# Side-chain swaps in a minibinder for AMS14_10825

The target was nucleoid-associated protein AMS14_10825 from unclassified Planctomycetota, or possibly one domain of it.

Target sequence: MAGIGDLVGMMRNLGGLQAKVQAAQDELARQTAEGSAGGGMVIAKVNGRLDLVDLVIEPEMAGDDVELLQDMVKAAVCQAMDKARDLQRQEFSKLLGGMPLPPGLEGLLGQ

Starting binder, 72 residues: SERLERIMEAVRELMEEPDPDPAVLVGALIFLIFVNGQNGGPPEAEAFIEEVQAEAAVRLREAIEEEERRSN

A model of the two together, with the target as the first chain:
């Protein structure tokens, strides 16, 4: 648990804390995560802010079965989003710097 | 977002406890700022963040005063 001196320092430099959070958010925007479906025939890329930044579909998937294509795109995007949430957790963990995660918030970090 | 609203509710419950741990409140503050920055949160989220910040400051001041009392 962080000592009182550490907490006072953080509160006295609240502008610095907000800047650190902004830097973490900026870093997340530069990071990407990739999801795939159909053995790599659909690849989705999502950044750490959960923006979809790329979607690649092999021509073979652009055929007759629209429902199959839709299912594969959803799967690839969902996988990419799950990995991007891992990136968010990693950046947030750096901000905590060893401080405990507040009770009741643990499940919300990963969802 | 629904995620941010659930986080705000969980933090409200922490603040309603009779003697909230200031480290927990600072961690909650960091979490709120982090999530709010991801999604462009609603105006009430910024007001709530200020409220949590004020409460954490009060609890830290109380902890400092308690530490000084024990030093006497």
């Amino acid at each position: 648990m962080a000592g009182i001196g550490d907490l006072v320092g953080m509160m006295r430099n609240l502008g610095g804390l907000q800047a650190k959070v902004q830097a973490a958010q900026d870093e997340l925007a530069r990071q990407t995560a990739e999801g795939s479906a159909g053995g790599g025939m659909v690849i989705a890329k999502v950044n750490g802010r959960l923006d979809l930044v790329d979607l690649v579909i092999e021509p073979e998937m652009a055929g007759d079965d629209v429902e199959l294509l839709q299912d594969m795109v959803k799967a690839a995007v969902c996988q990419a989003m799950d990995k991007a949430r891992d990136l968010q957790r990693q950046e947030f963990s750096k901000l905590l710097g060893g401080m405990p995660l507040p009770p009741g918030l643990e499940g919300l970090l990963g969802q | 977002s629904e995620r941010l609203e659930r986080i705000m509710e969980a933090v409200r419950e922490l603040m309603e406890e009779p003697d909230p741990d200031p480290a927990v409140l600072v961690g909650a503050l960091i979490f709120l700022i982090f999530v709010n920055g991801q999604n462009g949160g609603p105006p009430e989220a910024e007001a709530f963040i200020e409220e949590v910040q004020a409460e954490a400051a009060v609890r830290l001041r109380e902890a400092i005063e308690e530490e000084e009392r024990r030093s006497n």

The site was largely hydrophobic. Near the target's N-terminus, a helical stretch from I4 to L28 offered leucines, methionines and valines, interspersed with glutamines. Toward the C-terminus lay F92, L95 and a proline- and leucine-rich tail. The binder's helix 1 met that tail, helix 3 met the N-terminal stretch, and helix 2 reached both.

All structures were models, and computation, not experiment, decided whether a change strengthened, weakened or maintained binding. Each candidate was compared with the baseline, the best design up to that point. Swaps always refer to binder residues.

## 1. R6F/A23M/I64L

This candidate ranked level with the starting design, which remained the baseline. Binder F6 lay against target L108 as the arginine had, and M23 inherited alanine's contact with target L7. On helix 3, L64 kept target I4 but lost V8. The larger hydrophobic groups at 6 and 23 had found no new partners.

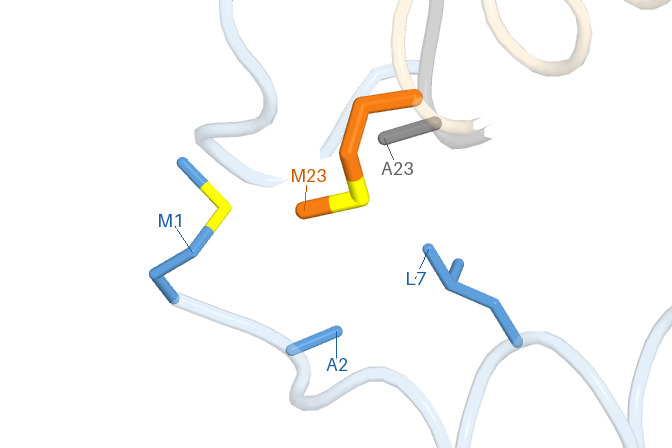
The A23M swap near target M1, A2 and L7, with the old side chain gray, the new one orange and target residues blue, as in all the close-ups. Throughout, dashed lines are the polar contacts of just the one model drawn; only those that persist from model to model count as bonds in the text.

## 2. A10S/L60F

The calculation had no real preference between this pair and the baseline, which stayed. Binder S10 sat more firmly against target L105, and F60 added target V8 to its contacts with L7 and M11. That patch appeared to accommodate an aromatic ring, with no net reward for the pair.

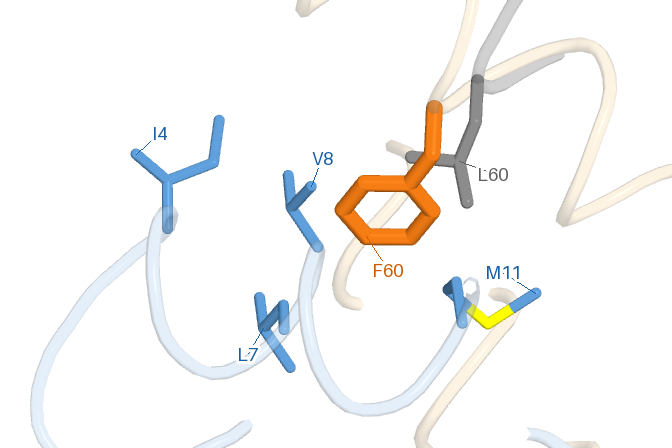
L60F beside target I4, L7, V8 and M11.

## 3. D21S/V24T

The ranking hardly moved, and neither swap was kept. Binder loop residue D21 had only grazed target M1, and serine made no lasting contact. Threonine, a polar counterpart of valine, loosened the contact between binder position 24 and target P102. Both positions seemed peripheral.

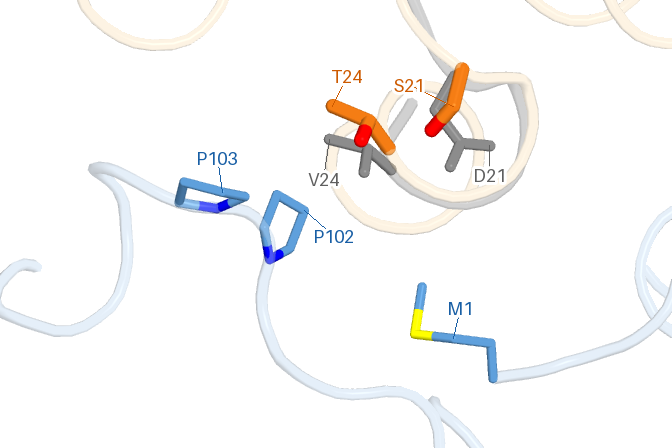
V24T and D21S with target M1, P102 and P103.

## 4. A23S/I33L/L60F

These swaps tied with the baseline and were set aside. Binder S23 drew back from target L7, while L33 added target L17 to Q18 and V21. F60 touched target L7 and M11, just as leucine had. Exchanging hydrophobic side chains at 33 and 60 appeared tolerable in this setting.

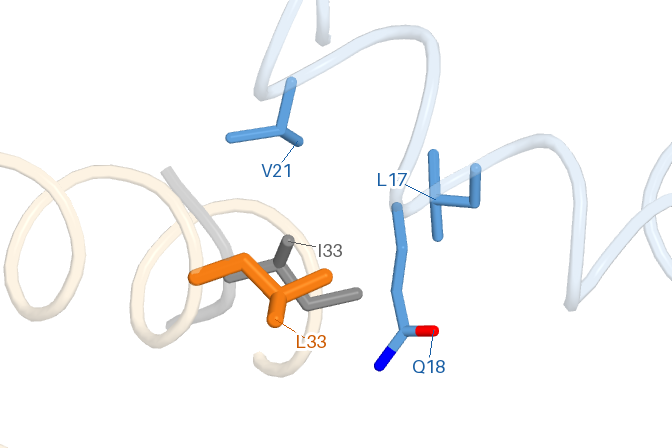
I33L alongside target L17, Q18 and V21.

## 5. V26W/A56M

The candidate ranked higher and became the baseline. On helix 2, V26 had touched target L7, M10, M11 and M99. Tryptophan kept M10 and M99 and exchanged the others for N13, L14 and L17. On helix 3, position 56 moved from target M11 to L14 as alanine became methionine.

A broad ring and a long, flexible side chain plausibly covered the surface around target L14 better than the small originals. Because they arrived together, neither could be credited alone.

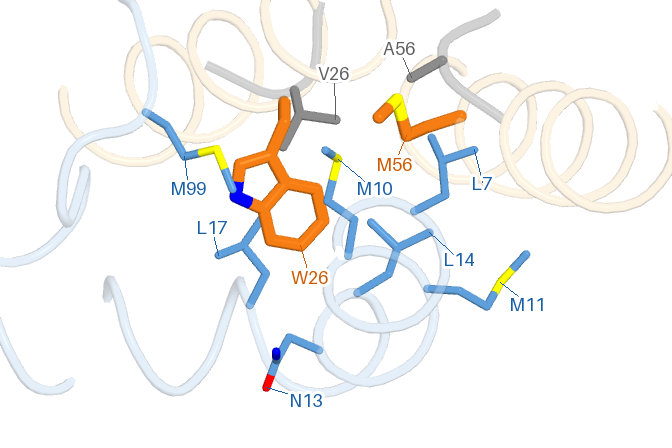
V26W and A56M among target L7, M10, M11, N13, L14, L17 and M99.

## 6. A10W/A23F/F34N

The calculation disfavored this combination, and it was dropped. Binder F34 had nestled among target V21, Q25, L28, F92 and L95. Asparagine formed a hydrogen bond to Q25 but retained only F92 of the hydrophobic partners.

Binder F23 spread across target M10 and M99 through P102, while W10 traded target L105 for L108. Binder R6 and I7 lost their contacts with the tail. Either that disruption or the missing ring at 34 could have outweighed the additions.

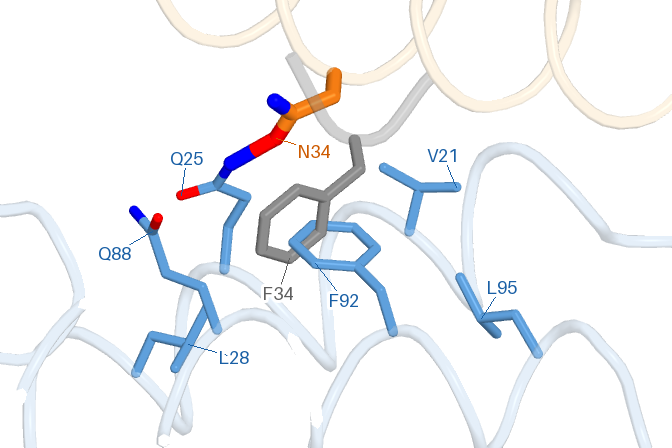
F34N with target V21, Q25, L28, Q88, F92 and L95.

## 7. E46M/E67S

Predicted binding was essentially unchanged, so the baseline stood. Binder E46 had no stable partner, and methionine only brushed target Q18. S67 touched target I4 as glutamate had. Neither negative charge on helix 3 seemed necessary.

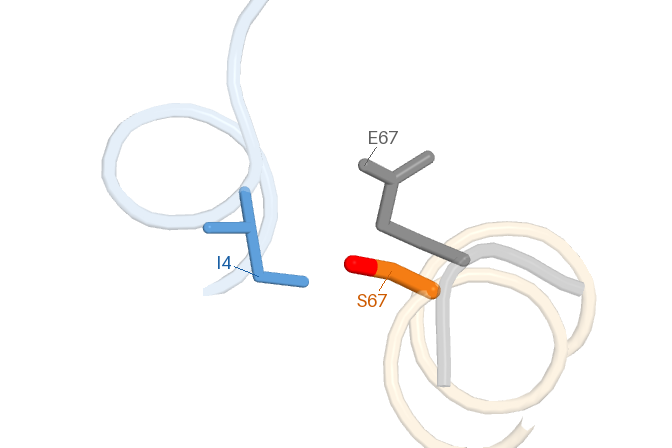
E67S next to target I4.

## 8. I30F/L60V/I64V

This candidate ranked far lower and was discarded. The complex could not be modelled reliably, so its new contacts were unknown. In the baseline, binder I30 lay between target L17 and L95, while L60 and I64 together covered target I4, L7, V8, M10 and M11. A ring might have crowded the first site, and the shorter valines might have underfilled the second.

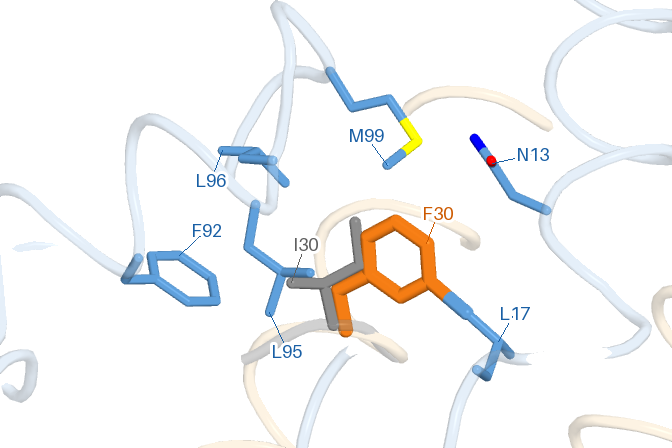
I30F with target N13, L17, F92, L95, L96 and M99.

## 9. I7M/Q38R

A lower ranking ruled out this pair. Binder Q38 had hydrogen-bonded to target Q88, whereas the longer, charged arginine only skimmed Q25 and Q88. On helix 1, M7 kept target L108 but lost L105, and binder F31 lost target L101. The cost could have come from the polar contact, the looser hold on the tail, or both.

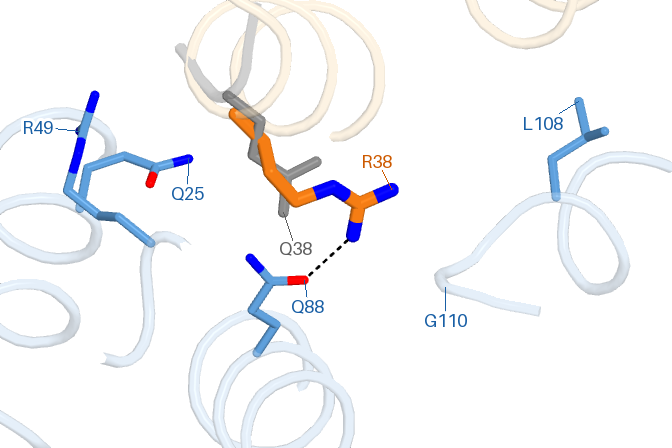
Q38R with target Q25, R49, Q88, L108 and G110.

## 10. W26L/E67G

The calculation rated this candidate about equal to the baseline, which was retained. Binder L26 kept target M10 and M99 but gave up N13, L14 and L17, and G67 nearly lost touch with target I4. Tryptophan's wider reach thus appeared dispensable, hinting that M56 had mattered in candidate 5.

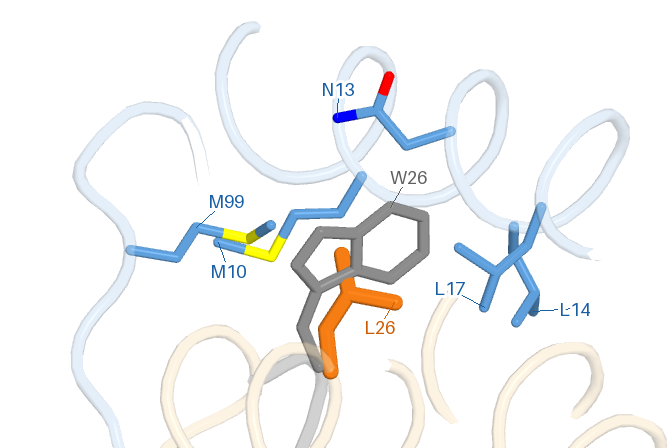
W26L facing target M10, N13, L14, L17 and M99.

## 11. R6L/F34I/E68L

The three swaps ranked lower and were not adopted. Binder I34 still reached target V21, Q25 and F92, but lost L28, L95 and the backbone hydrogen bond to Q25. Binder L6 and I7 came away from the tail, while L68 simply preserved a contact with target I4. As in candidate 6, removal of the ring coincided with a loosened helix 1, leaving the two explanations entangled.

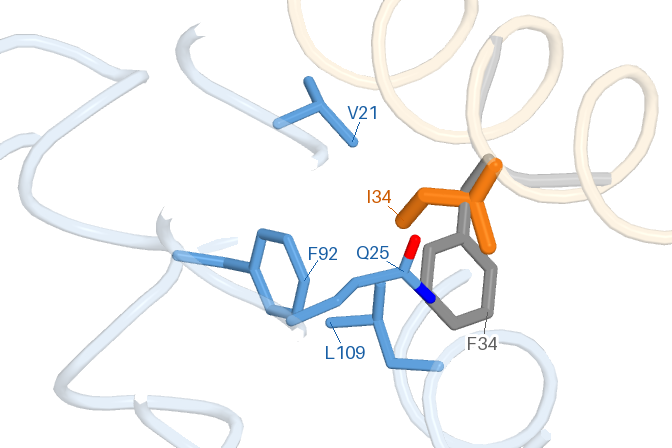
F34I with target V21, Q25, F92 and L109, the old binder superimposed on the new pose.

## 12. G37Q/P42V

This pair was favored by the calculation and carried forward as the baseline. Binder G37, lacking a side chain, had offered only a backbone hydrogen bond to target R49. Glutamine lay along target V21, Q22 and Q25 and hydrogen-bonded to the backbone of Q18 and Q22. Its methylene groups and amide suited this partly polar surface.

Loop position 42 had no persistent target contact before or after. Q37 was therefore the likelier contributor, although replacing proline could have altered the loop.

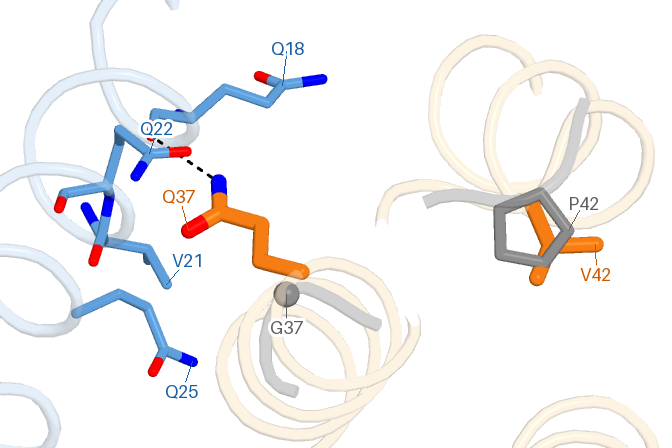
G37Q and P42V, shown with target Q18, V21, Q22 and Q25.

## 13. V24F/I30Y

The candidate ranked lower, leaving the baseline in place. Binder F24 extended from target P102 to P100 and L101. Y30 added target V21 and L96 to L17, F92 and L95, but binder F34 lost target L95. Tyrosine may have crowded its neighbor or put a hydroxyl in hydrophobic surroundings. More contacts had not meant a better predicted fit.

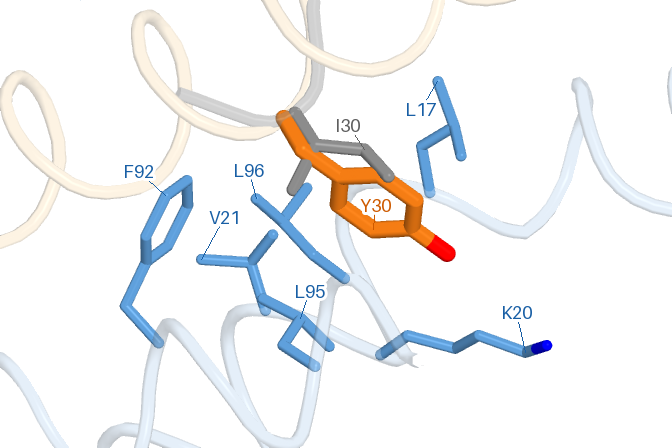
I30Y amid target L17, K20, V21, F92, L95 and L96.

## 14. R3E/Q37F/Q38L

The calculation strongly disfavored these swaps, and none was retained. Binder R3 had hydrogen-bonded to the backbone of target L108 and Q111. Glutamate, unable to donate such bonds, scarcely reached L108. Binder F37 covered target V21, Q22 and Q25 but lacked glutamine's hydrogen bonds, while L38 made closer contact with target Q25 and Q88. Losing donors in two separate regions plausibly explained the large drop.

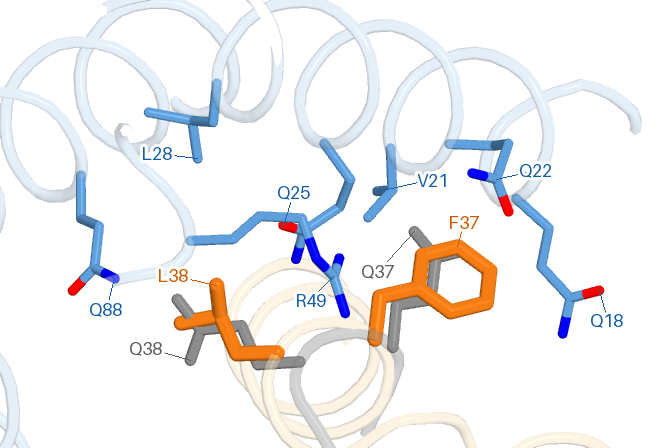
Q37F and Q38L with target Q18, V21, Q22, Q25, L28, R49 and Q88.

## 15. A23L/W26F/F31L

The result was a draw, and the baseline continued. Binder F26 reproduced tryptophan's contacts. L31 lost target L108 but kept F92, L101, L105 and L109, and binder L23 added target A2 and M10 to P100. Positions 26 and 31 seemed to accept somewhat smaller hydrophobic groups.

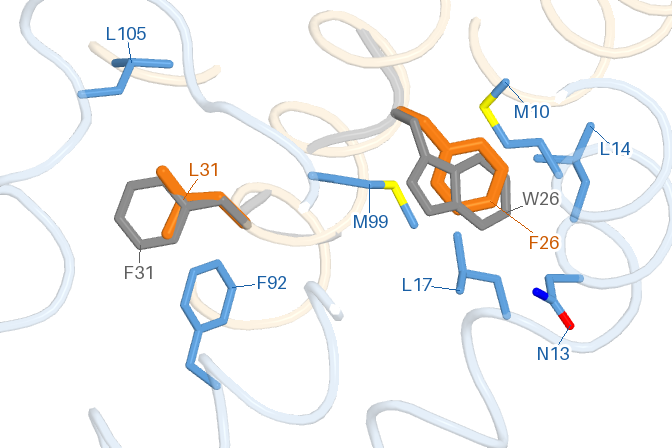
W26F and F31L with target M10, N13, L14, L17, F92, M99 and L105.

## 16. P20A/A23Q/I30L

This combination ranked higher and replaced the baseline. Binder L30 kept target F92 and L95 while exchanging L17 for L96. Leucine branches farther from the backbone than isoleucine and may have fitted this pocket better without a ring's bulk. Binder Q23 added target M10 to P100, and loop position 20 stayed clear of the target. Leucine and alanine also favor helices more than the residues they replaced, but the individual contributions were unresolved.

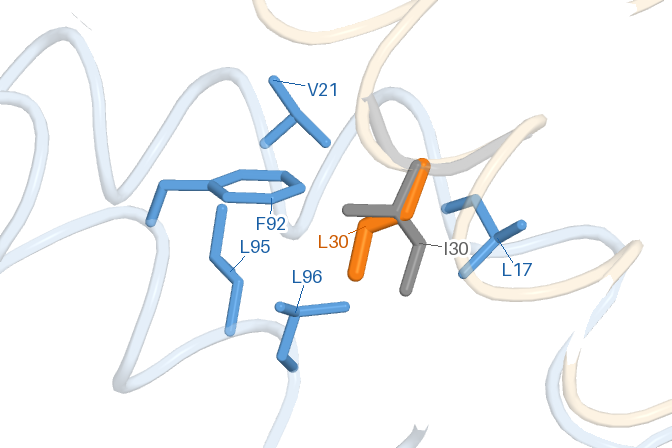
I30L among target L17, V21, F92, L95 and L96.

## 17. I33L/Q38L

The pair was disfavored and left behind. Binder L33 kept target L17 and V21 but lost Q18, and L38 settled against target Q25 and Q88. Meanwhile, binder Q37 lost its hydrogen bonds to the backbone of target Q18 and Q22. I33L had been tolerated in candidate 4, before Q37 was present, so the penalty may have come from neighboring swaps disturbing that glutamine.

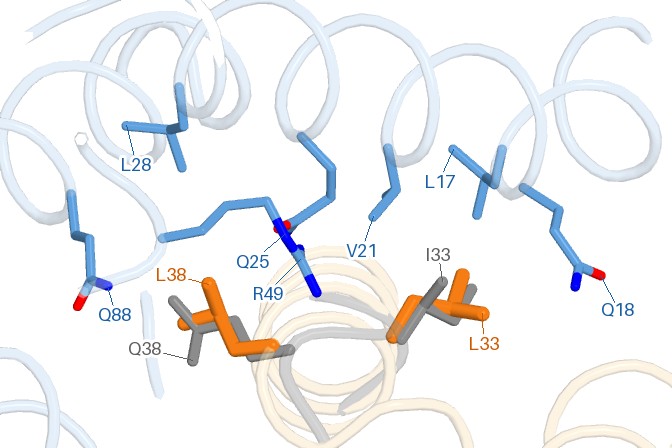
I33L and Q38L with target L17, Q18, V21, Q25, L28, R49 and Q88.

## 18. I7M/E67L

These swaps ranked much lower, and the baseline held. Binder M7 still touched target L105 and L108, and L67 still touched target I4. Elsewhere, binder V24, R61 and A63 lost target P100, M11 and L7, respectively. Such modest changes did not explain the size of the fall.

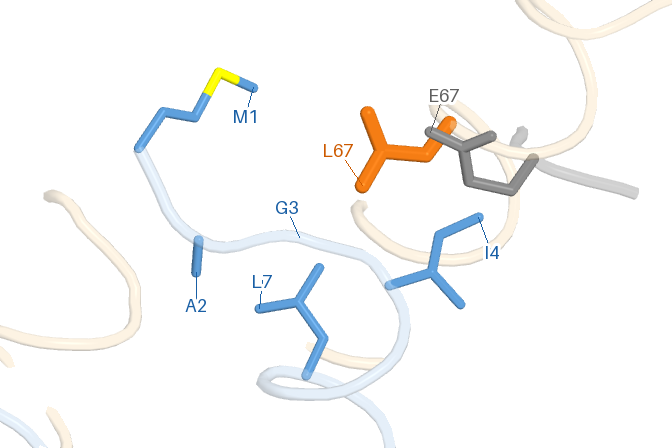
E67L near target M1, A2, G3, I4 and L7.

## 19. P22M/M56G

The calculation placed this candidate far below the baseline, and it was rejected. Binder P22, early in helix 2, had rested against target L7 and M10, but methionine made only a glancing contact with L7. Glycine at 56 gave up target L14, and binder Q53 lost its hydrogen bond to that residue's backbone. Both swaps removed hydrophobic contact, and glycine may also have destabilized helix 3.

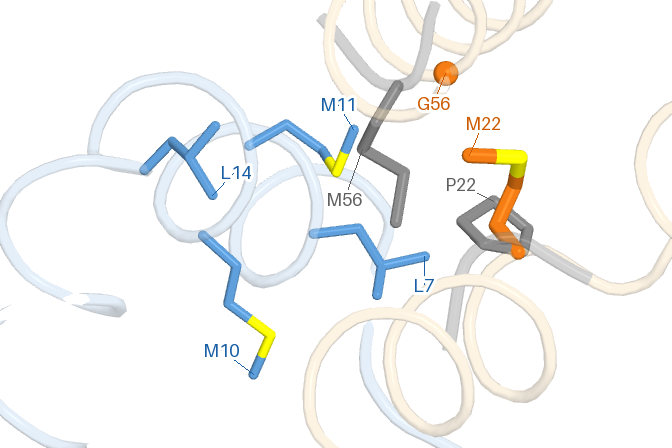
P22M and M56G with target L7, M10, M11 and L14.

## What the predictions favored

Candidate 16 was the best design overall, carrying P20A/A23Q/V26W/I30L/G37Q/P42V/A56M. It ranked far higher than the start, and its interface was predicted with confidence.

Final sequence: SERLERIMEAVRELMEEPDADPQVLWGALLFLIFVNQQNGGVPEAEAFIEEVQAEMAVRLREAIEEEERRSN

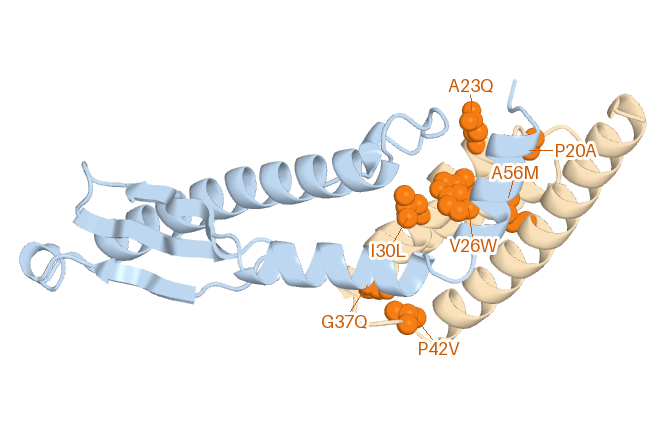
The final complex, with the target pale blue, the binder pale orange and side chains that differ from the start as orange spheres.

Since every candidate combined swaps, preferences at single positions remained inferences. The predictions favored a hydrophobic helix 2, with leucine at binder position 30 against target F92, L95 and L96, and phenylalanine at 34 bridging the target's V21/L28 and F92/L95 surfaces. Binder positions 26 and 31 accepted either aromatic residues or leucine. Along the target's N-terminal helix, the favored design placed P22, M56, L60 and I64, while its I7 covered target L105 and L108.

At the edges, the predictions favored hydrogen-bond donors: binder R3 toward the target's tail and Q37 toward the backbone of target Q18 and Q22, with I33 and Q38 preserved nearby. The changes to avoid, each seen only in disfavored combinations, were an aromatic ring at binder position 30, loss of the ring at 34, methionine at 7 or 22, glycine at 56, valines at 60 and 64, and replacement of R3, Q37 or Q38.